Ferrous iron transport protein A from Flavobacteriales posed a problem of mixed chemistry. Its site combined a nonpolar patch of strands and loop with a border of lysine, arginine and glutamate, so a binder had to cover the greasy surface while leaving the charges paired or in water.

The target sequence was: MNHTFEPKMDLQKTIAHLKIDESARISGYTSEEIPVKLYELGLLPGSEIILKKRLPFGGPICIQMTENDNLIALRKSEASSILIESI

The starting minibinder, of 94 residues, was: PSEKQKEIEKVMKKLSKLFKWEDRQIAKGNYPEEELKMGADYLIKLVGKMDDKKMKEAAKKIKAAKKDPNKMAELQVLEMELIEMLLEYLDEQQ

Folding the sequences together gives this model.
Amino acid sequence: MNHTFEPKMDLQKTIAHLKIDESARISGYTSEEIPVKLYELGLLPGSEIILKKRLPFGGPICIQMTENDNLIALRKSEASSILIESI
Amino acid sequence: PSEKQKEIEKVMKKLSKLFKWEDRQIAKGNYPEEELKMGADYLIKLVGKMDDKKMKEAAKKIKAAKKDPNKMAELQVLEMELIEMLLEYLDEQQ
């Protein structure tokens, strides 16, 4: 039985939570509108990605699209806006 | 620490502040395109003072990508790659 508990809002899994070499599939976004950058780069629901690099001190990350091996740099805030699910 | 190490660390601190500022802007819904190029400028200037062929080659790619408005995504990846080279340099000096 599901209850109307407040969801665990701080446990939404996003690209920012990935570990190096961990794969995931994009499932959505934290907002209703897709940022133009993400659409143009092909970072859409269903896309599979791998975290390749993470700079220290809250710096950018780099993901790789498994479909075409393209590398994409994301700022921490951008990565935090992209929801993911396990593959 | 050497003078080269001090210069790299100084630039890394500037980059860290810039990235945090950018994240706050993006979180507010702002996308400060001109400020996104400031990191490239810091890196180009730093590497221009260094005698390292691989880093100078990376900076040339950054400089070229910075001039092309259609290469902003590539510019960001190139910046990360040069930053990693600099961090590896600092780690090797430990």

All structures and binding effects described here were computed, and none was measured.

The binder initially met the target through helix 1, helix 4 and the loop residue Y31. Each step made substitutions in the best design so far, called the reference, and they were carried forward only if the variant replaced it.

The first step made F19->L/E84->Q. Binder F19, in helix 1, lay against target P60 and R75, while E84, in helix 4, touched target L55 and formed a salt bridge with K53. The pair left the design a far weaker predicted binder, with no reliable placement on the target. Loss of the ring, the charge or both could have been responsible.

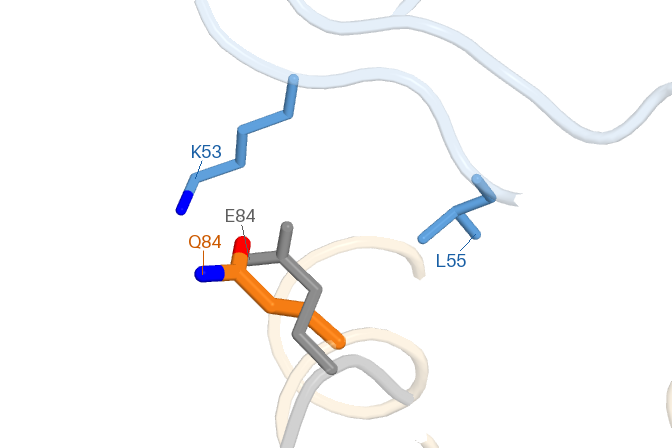
E84->Q is laid onto the earlier design's pose, with the old side chain gray, the new one orange, and target K53 and L55 blue. The close-ups each come from a single predicted structure, whose polar contacts are dashed; the text goes by what most predictions agree on, which may be fewer bonds.

In E22->P/L36->V, the helix 1 glutamate had paired with target R75, which the helix 2 leucine only grazed. Checked in silico, the variant looked like a severe downgrade, and its binding position was uncertain. Proline removed a charge and probably disturbed the helix, since it cannot donate a backbone hydrogen bond, but its effect was not separated from the valine's.

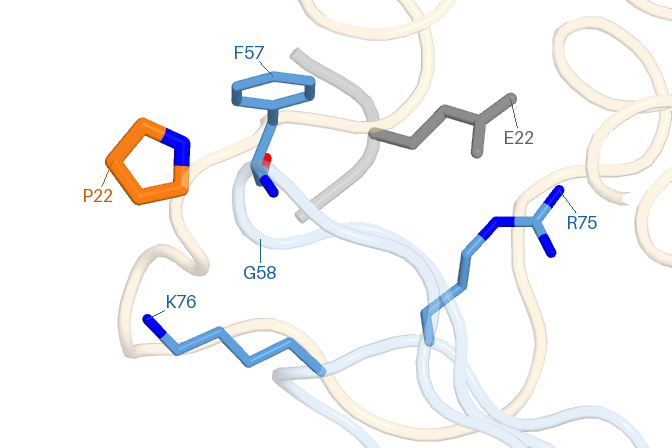
E22->P is overlaid on the earlier pose near target F57, G58, R75 and K76.

F19->H/M80->K replaced the ring beside target P60 and R75, together with a helix 4 methionine lying across target L55, P60, I61, C62 and A73. The computed reading was a probable large loss in affinity. No dependable complex emerged. Both substitutions put polar groups on largely nonpolar surface, where shedding water would presumably have been costly.

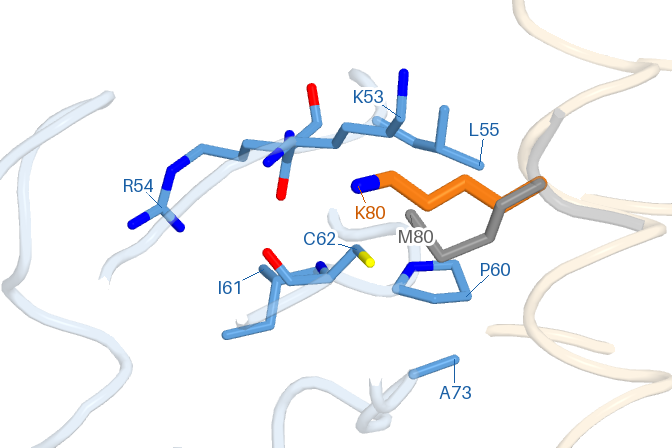
M80->K is superimposed on the earlier pose among target L55, P60, C62 and A73.

F19->W/Q76->E changed the same ring at target P60 and R75, along with a helix 4 glutamine hydrogen-bonded to target K37. Judged against the reference, the variant's modelled hold was firmer, and it became the new reference. W19 spread over target L55, F57, G59 and P60, and E76 formed a salt bridge with target K37. Binder M12 also met target F57, whose backbone gained a hydrogen bond from binder S16. Broader coverage of the loop and the new charge pair were both plausible contributors.

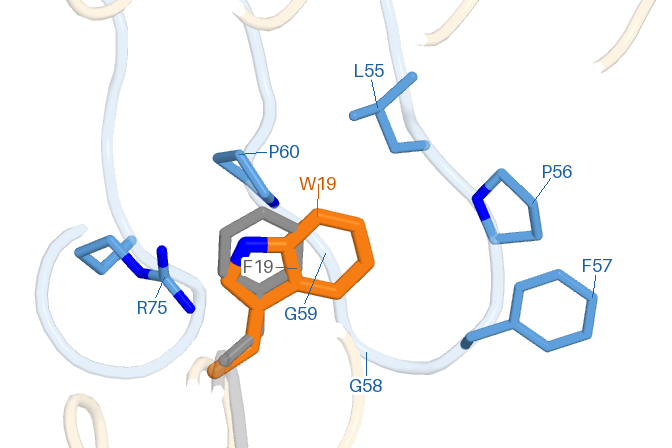
F19->W is shown with target L55, F57, G59, P60 and R75.

M80->V shortened the side chain that rested on target L55, P60, I61, C62 and A73. By prediction it probably improved binding, and it was kept. V80 touched target K53, L55, P60 and C62, and binder V77 now reached target A73, although the hydrogen bond from binder S16 disappeared. The compact valine may have let helix 4 settle more snugly against the strands.

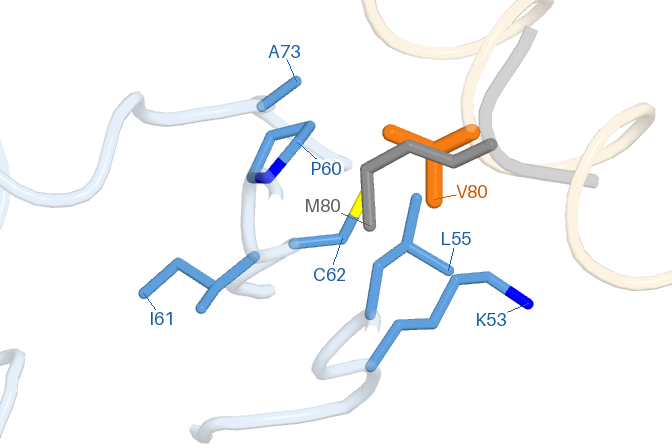
M80->V is shown among target K53, L55, P60, I61, C62 and A73.

E76->D trimmed a methylene from the acid paired with target K37. Incorporating it was not expected to alter affinity, so the reference stood. D76 bridged both K37 and R75 of the target, and binder Y31 gained contact with target E78. The extra salt bridge apparently added little, perhaps because water competes well for surface charges.

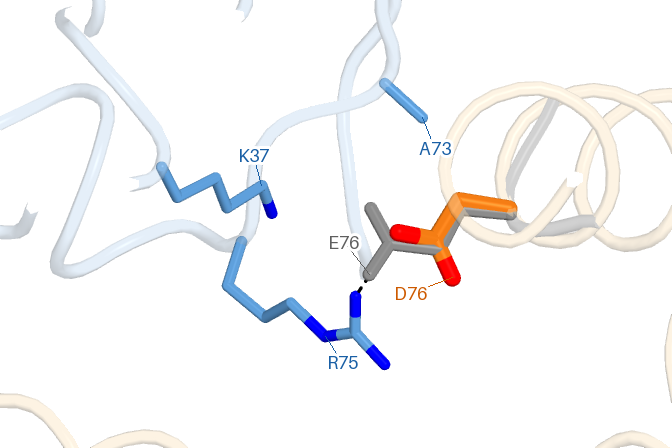
E76->D appears beside target K37, A73 and R75.

I83->K placed a charge where a helix 4 isoleucine had leaned on target L55. This left a weaker binder in the model. Lysine still touched L55, and binder E81 met target K53, but binder W19 lost target F57 and binder V80 lost target K53. A flexible, charged chain was probably a poorer neighbour for leucine than a branched hydrocarbon.

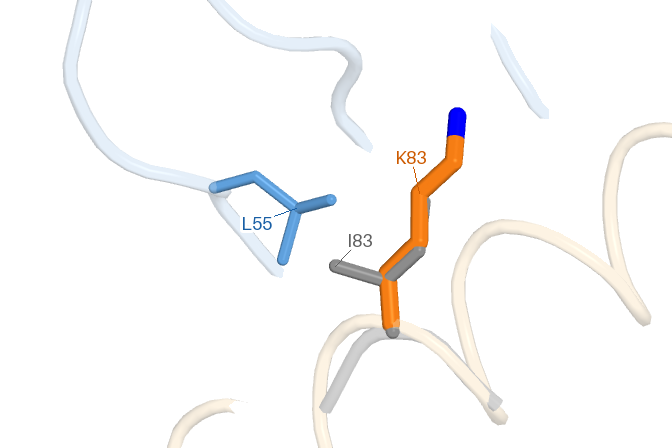
I83->K is drawn against target L55.

E81->I replaced a helix 4 acid that only skimmed target K53 and L71. On computation it looked like a wash and was not retained. I81 scarcely reached K53, and binder I26 lost contact with target E78. The position seemed too peripheral for added hydrophobicity to bury useful surface.

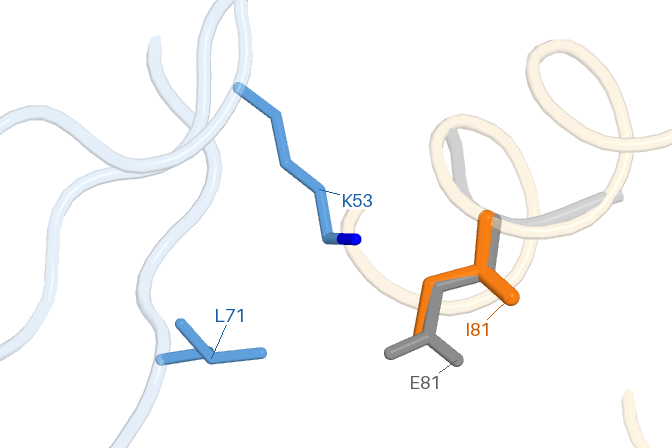
E81->I is shown near target K53 and L71.

E84->Q, now made alone, neutralized the glutamate that lay against target K53 and paired with its charge. The prediction read as no real difference, and E84 stayed. Q84 merely brushed target L55, while target R75 gained packing from binder E22 and a salt bridge from binder E76. The K53 bridge thus appeared dispensable. This cast suspicion on F19->L in the first step, although the reference had since changed.

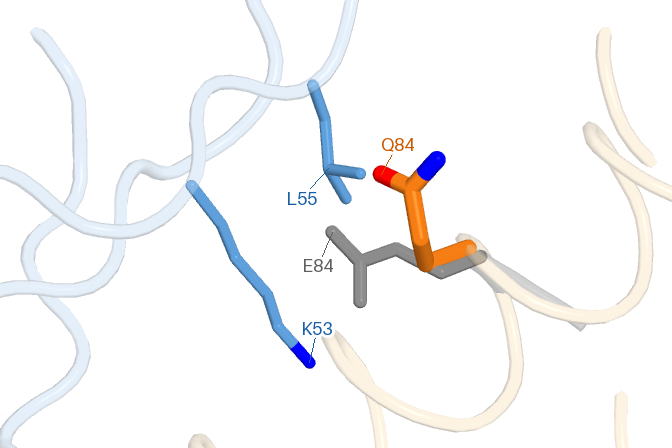
E84->Q appears with target K53 and L55.

M12->V/E76->F altered a helix 1 contact with target F57 and the acid that bridged to target K37. The variant's predicted hold was neither firmer nor looser, and the reference remained. V12 still touched F57, F76 lay on target P60, A73, L74 and R75, and binder E81 met target K53. New packing may have offset the lost charge pair, though the two substitutions could also have masked each other.

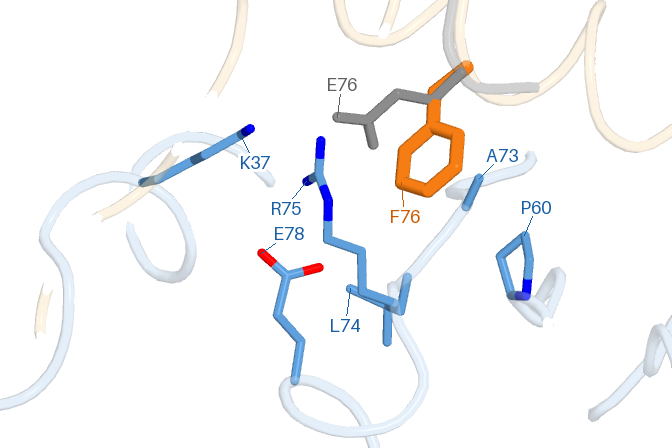
E76->F is shown with target K37, P60, A73, L74 and R75.

V77->Y enlarged a helix 4 residue seated on target C62, L71, I72 and A73. According to the model, it probably impaired binding. Y77 kept only C62 and L71, binder V80 lost target K53 and C62, and binder W19 lost target L55, although S16 regained its hydrogen bond to the target loop. The ring was likely too large for this seat and lifted its neighbours away.

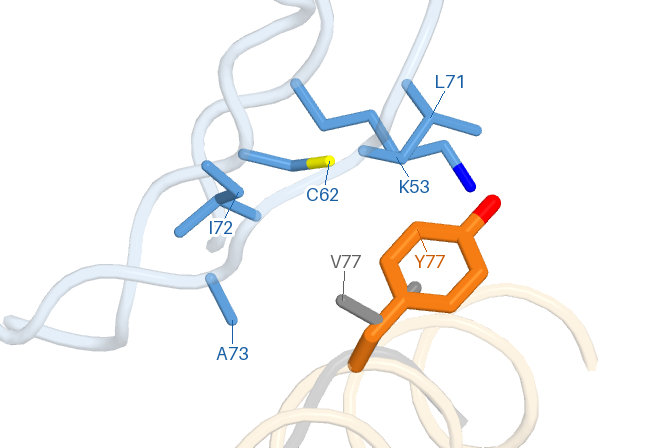
V77->Y is drawn among target C62, L71, I72 and A73.

S16->A/V80->M changed a helix 1 serine at the fringe of target F57 and the valine on target K53, L55, P60 and C62. Incorporating both was predicted to reduce affinity. A16 stayed marginal, M80 added target I61, and binder E84 met target L55, but binder V77 lost target A73. That loss reversed a gain seen with M80->V, suggesting that methionine was the liability.

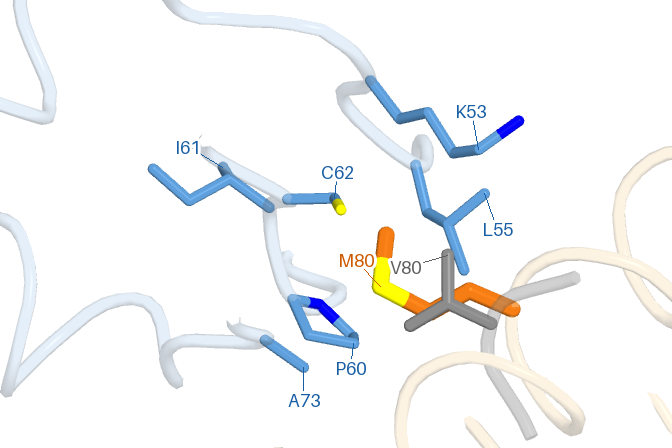
V80->M is shown against target K53, L55, P60, I61, C62 and A73.

W19->V/V80->I shrank the residue covering target L55, F57, G59 and P60 and enlarged the one on target K53, L55, P60 and C62. The result was a far weaker predicted binder that could not be placed with confidence. Valine could hardly have covered the loop as tryptophan did, although crowding by isoleucine may have contributed.

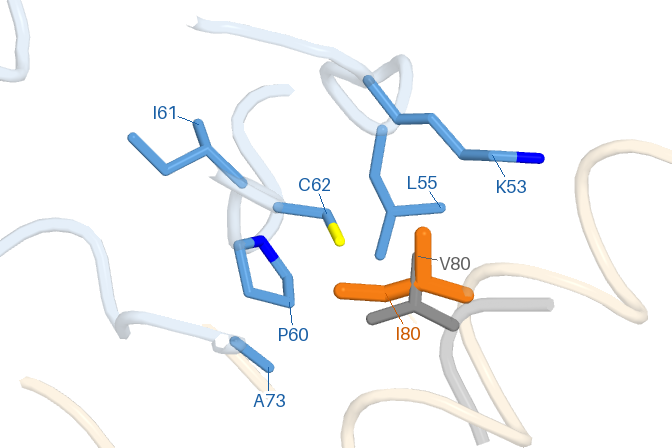
V80->I appears with target K53, L55, P60 and C62.

E84->P again replaced the salt-bridge partner of target K53. In silico, this looked like a major downgrade. P84 touched target L55, binder S16 bonded to the backbone of target F57, and binder E76 paired with target R75, so the contacts did not explain the decline. Since glutamine had been tolerated here, distortion of helix 4 was a likelier cause than loss of charge.

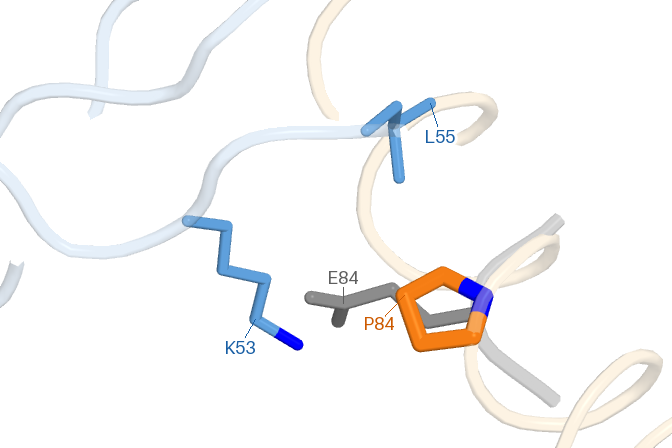
E84->P is shown beside target K53 and L55.

E22->I/D23->A exchanged adjacent acids in helix 1. E22 had paired with target R75, and D23 had rested against target S77 and hydrogen-bonded to its backbone. The computed verdict was a probable steep loss in affinity, with no trustworthy bound arrangement. Neither new side chain could make those polar bonds, which may have held the helix in register, but the share of each acid remained unknown.

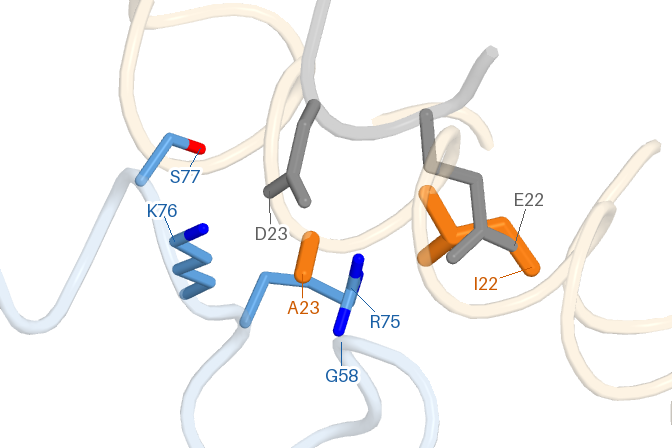
E22->I/D23->A is laid onto the earlier pose near target G58, R75, K76 and S77.

S16->A by itself removed the hydroxyl from a residue that hardly reached target F57. The modelled hold was about as firm as the reference's, and serine was retained. Alanine made the same glancing contact, which supported the inference that V80->M had caused the decline when the two were combined.

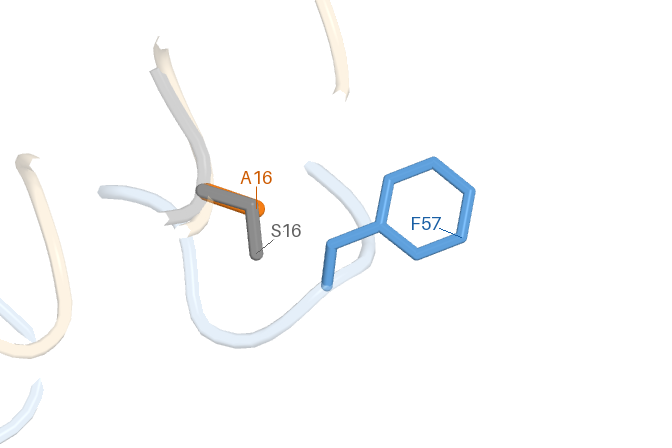
S16->A is drawn next to target F57.

L87->M changed the helix 4 residue resting on target P56. The calculation suggested that it probably made no difference to binding, and it was not adopted. Methionine kept that contact, while binder E22 and E76 gained interactions with target R75. Either nonpolar chain seemed adequate to cover the proline.

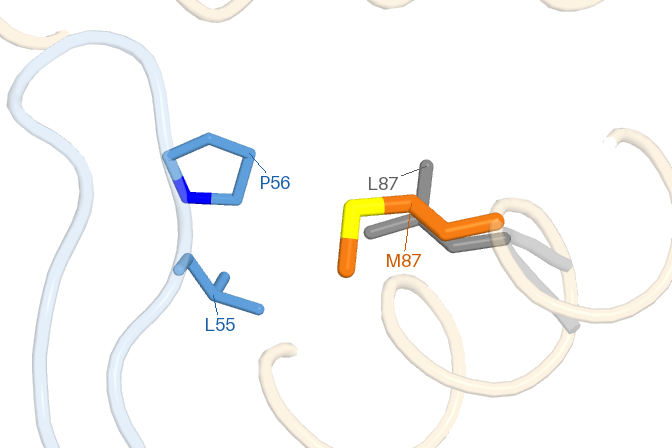
L87->M appears beside target L55 and P56.

I26->V removed one carbon from a helix 1 residue touching target R75, S77 and E78. Incorporating it was expected to boost affinity, and the variant became the reference. V26 kept R75 and E78 but gave up S77, which gained a hydrogen bond with the backbone of binder D23. Binder E22 and Y31 also settled against target R75 and E78, respectively. The smaller side chain may have allowed its polar neighbours a closer approach.

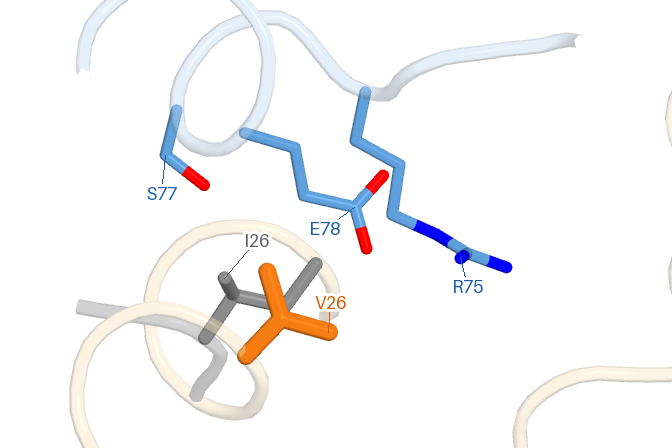
I26->V is shown with target R75, S77 and E78.

V80->Y/E84->Y put aromatic rings in place of the valine on target K53, L55, P60 and C62 and the acid paired with K53. Against the reference, the predicted hold was far looser. Y80 kept the valine's partners and Y84 touched target K53 and L55, but binder M12 lost target F57, binder D23 lost hydrogen bonds to target K76 and S77, and binder E76 came near the like charge of target E78. The combined bulk on helix 4 may have tilted helix 1 out of position.

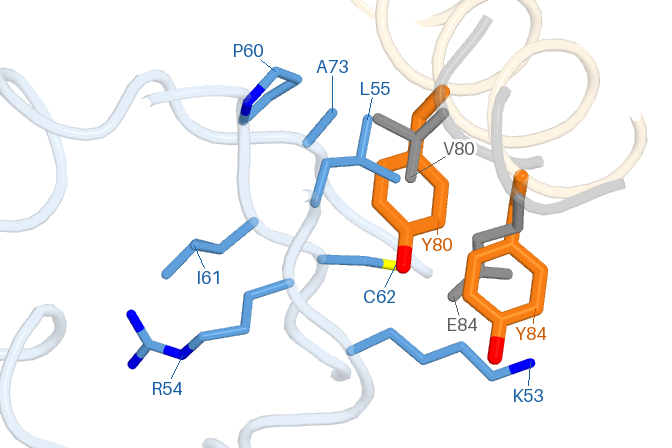
V80->Y/E84->Y is drawn among target K53, L55, P60 and C62.

The best design overall carried F19->W/I26->V/Q76->E/M80->V. It was predicted to bind far better than the starting design, with a confidently modelled interface.

Its sequence was: PSEKQKEIEKVMKKLSKLWKWEDRQVAKGNYPEEELKMGADYLIKLVGKMDDKKMKEAAKKIKAAKKDPNKMAELEVLEVELIEMLLEYLDEQQ

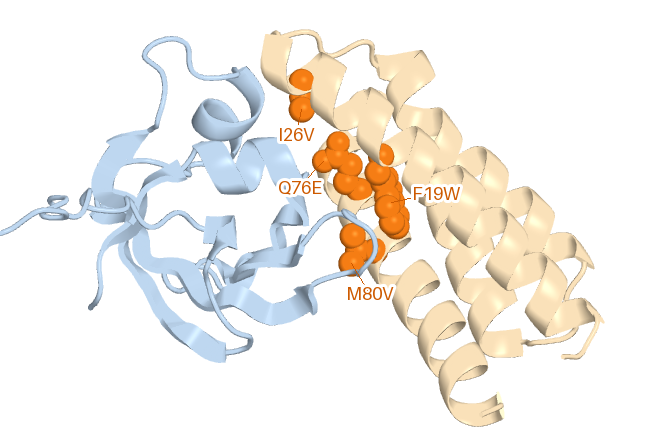
The whole final complex is shown with the target pale blue, the binder pale orange, and side chains that differ from the start as orange spheres.

The predictions favored a broad aromatic side chain at binder position 19, covering the target loop from L55 to P60, and compact valines at 77 and 80 against the strands around target C62. Isoleucine suited position 83 better than lysine, and either leucine or methionine served at 87. Along the polar border, they favored keeping the acidic pair at binder 22 and 23, facing target R75 through S77, with a small valine at 26 and with Y31, never varied, beside target K37 and E78. Binder position 76 accepted either acid, and also phenylalanine in the company of M12->V, while 16, 81 and 84 each tolerated a change of chemistry.

The predictions disfavored proline within the interface helices, added bulk at 77 or 80, and polar groups on the nonpolar patch, and every variant with a smaller residue than phenylalanine at 19 fared badly, though always alongside another substitution. Across this site, a side chain that let both helices sit closely appeared to matter more than an extra contact.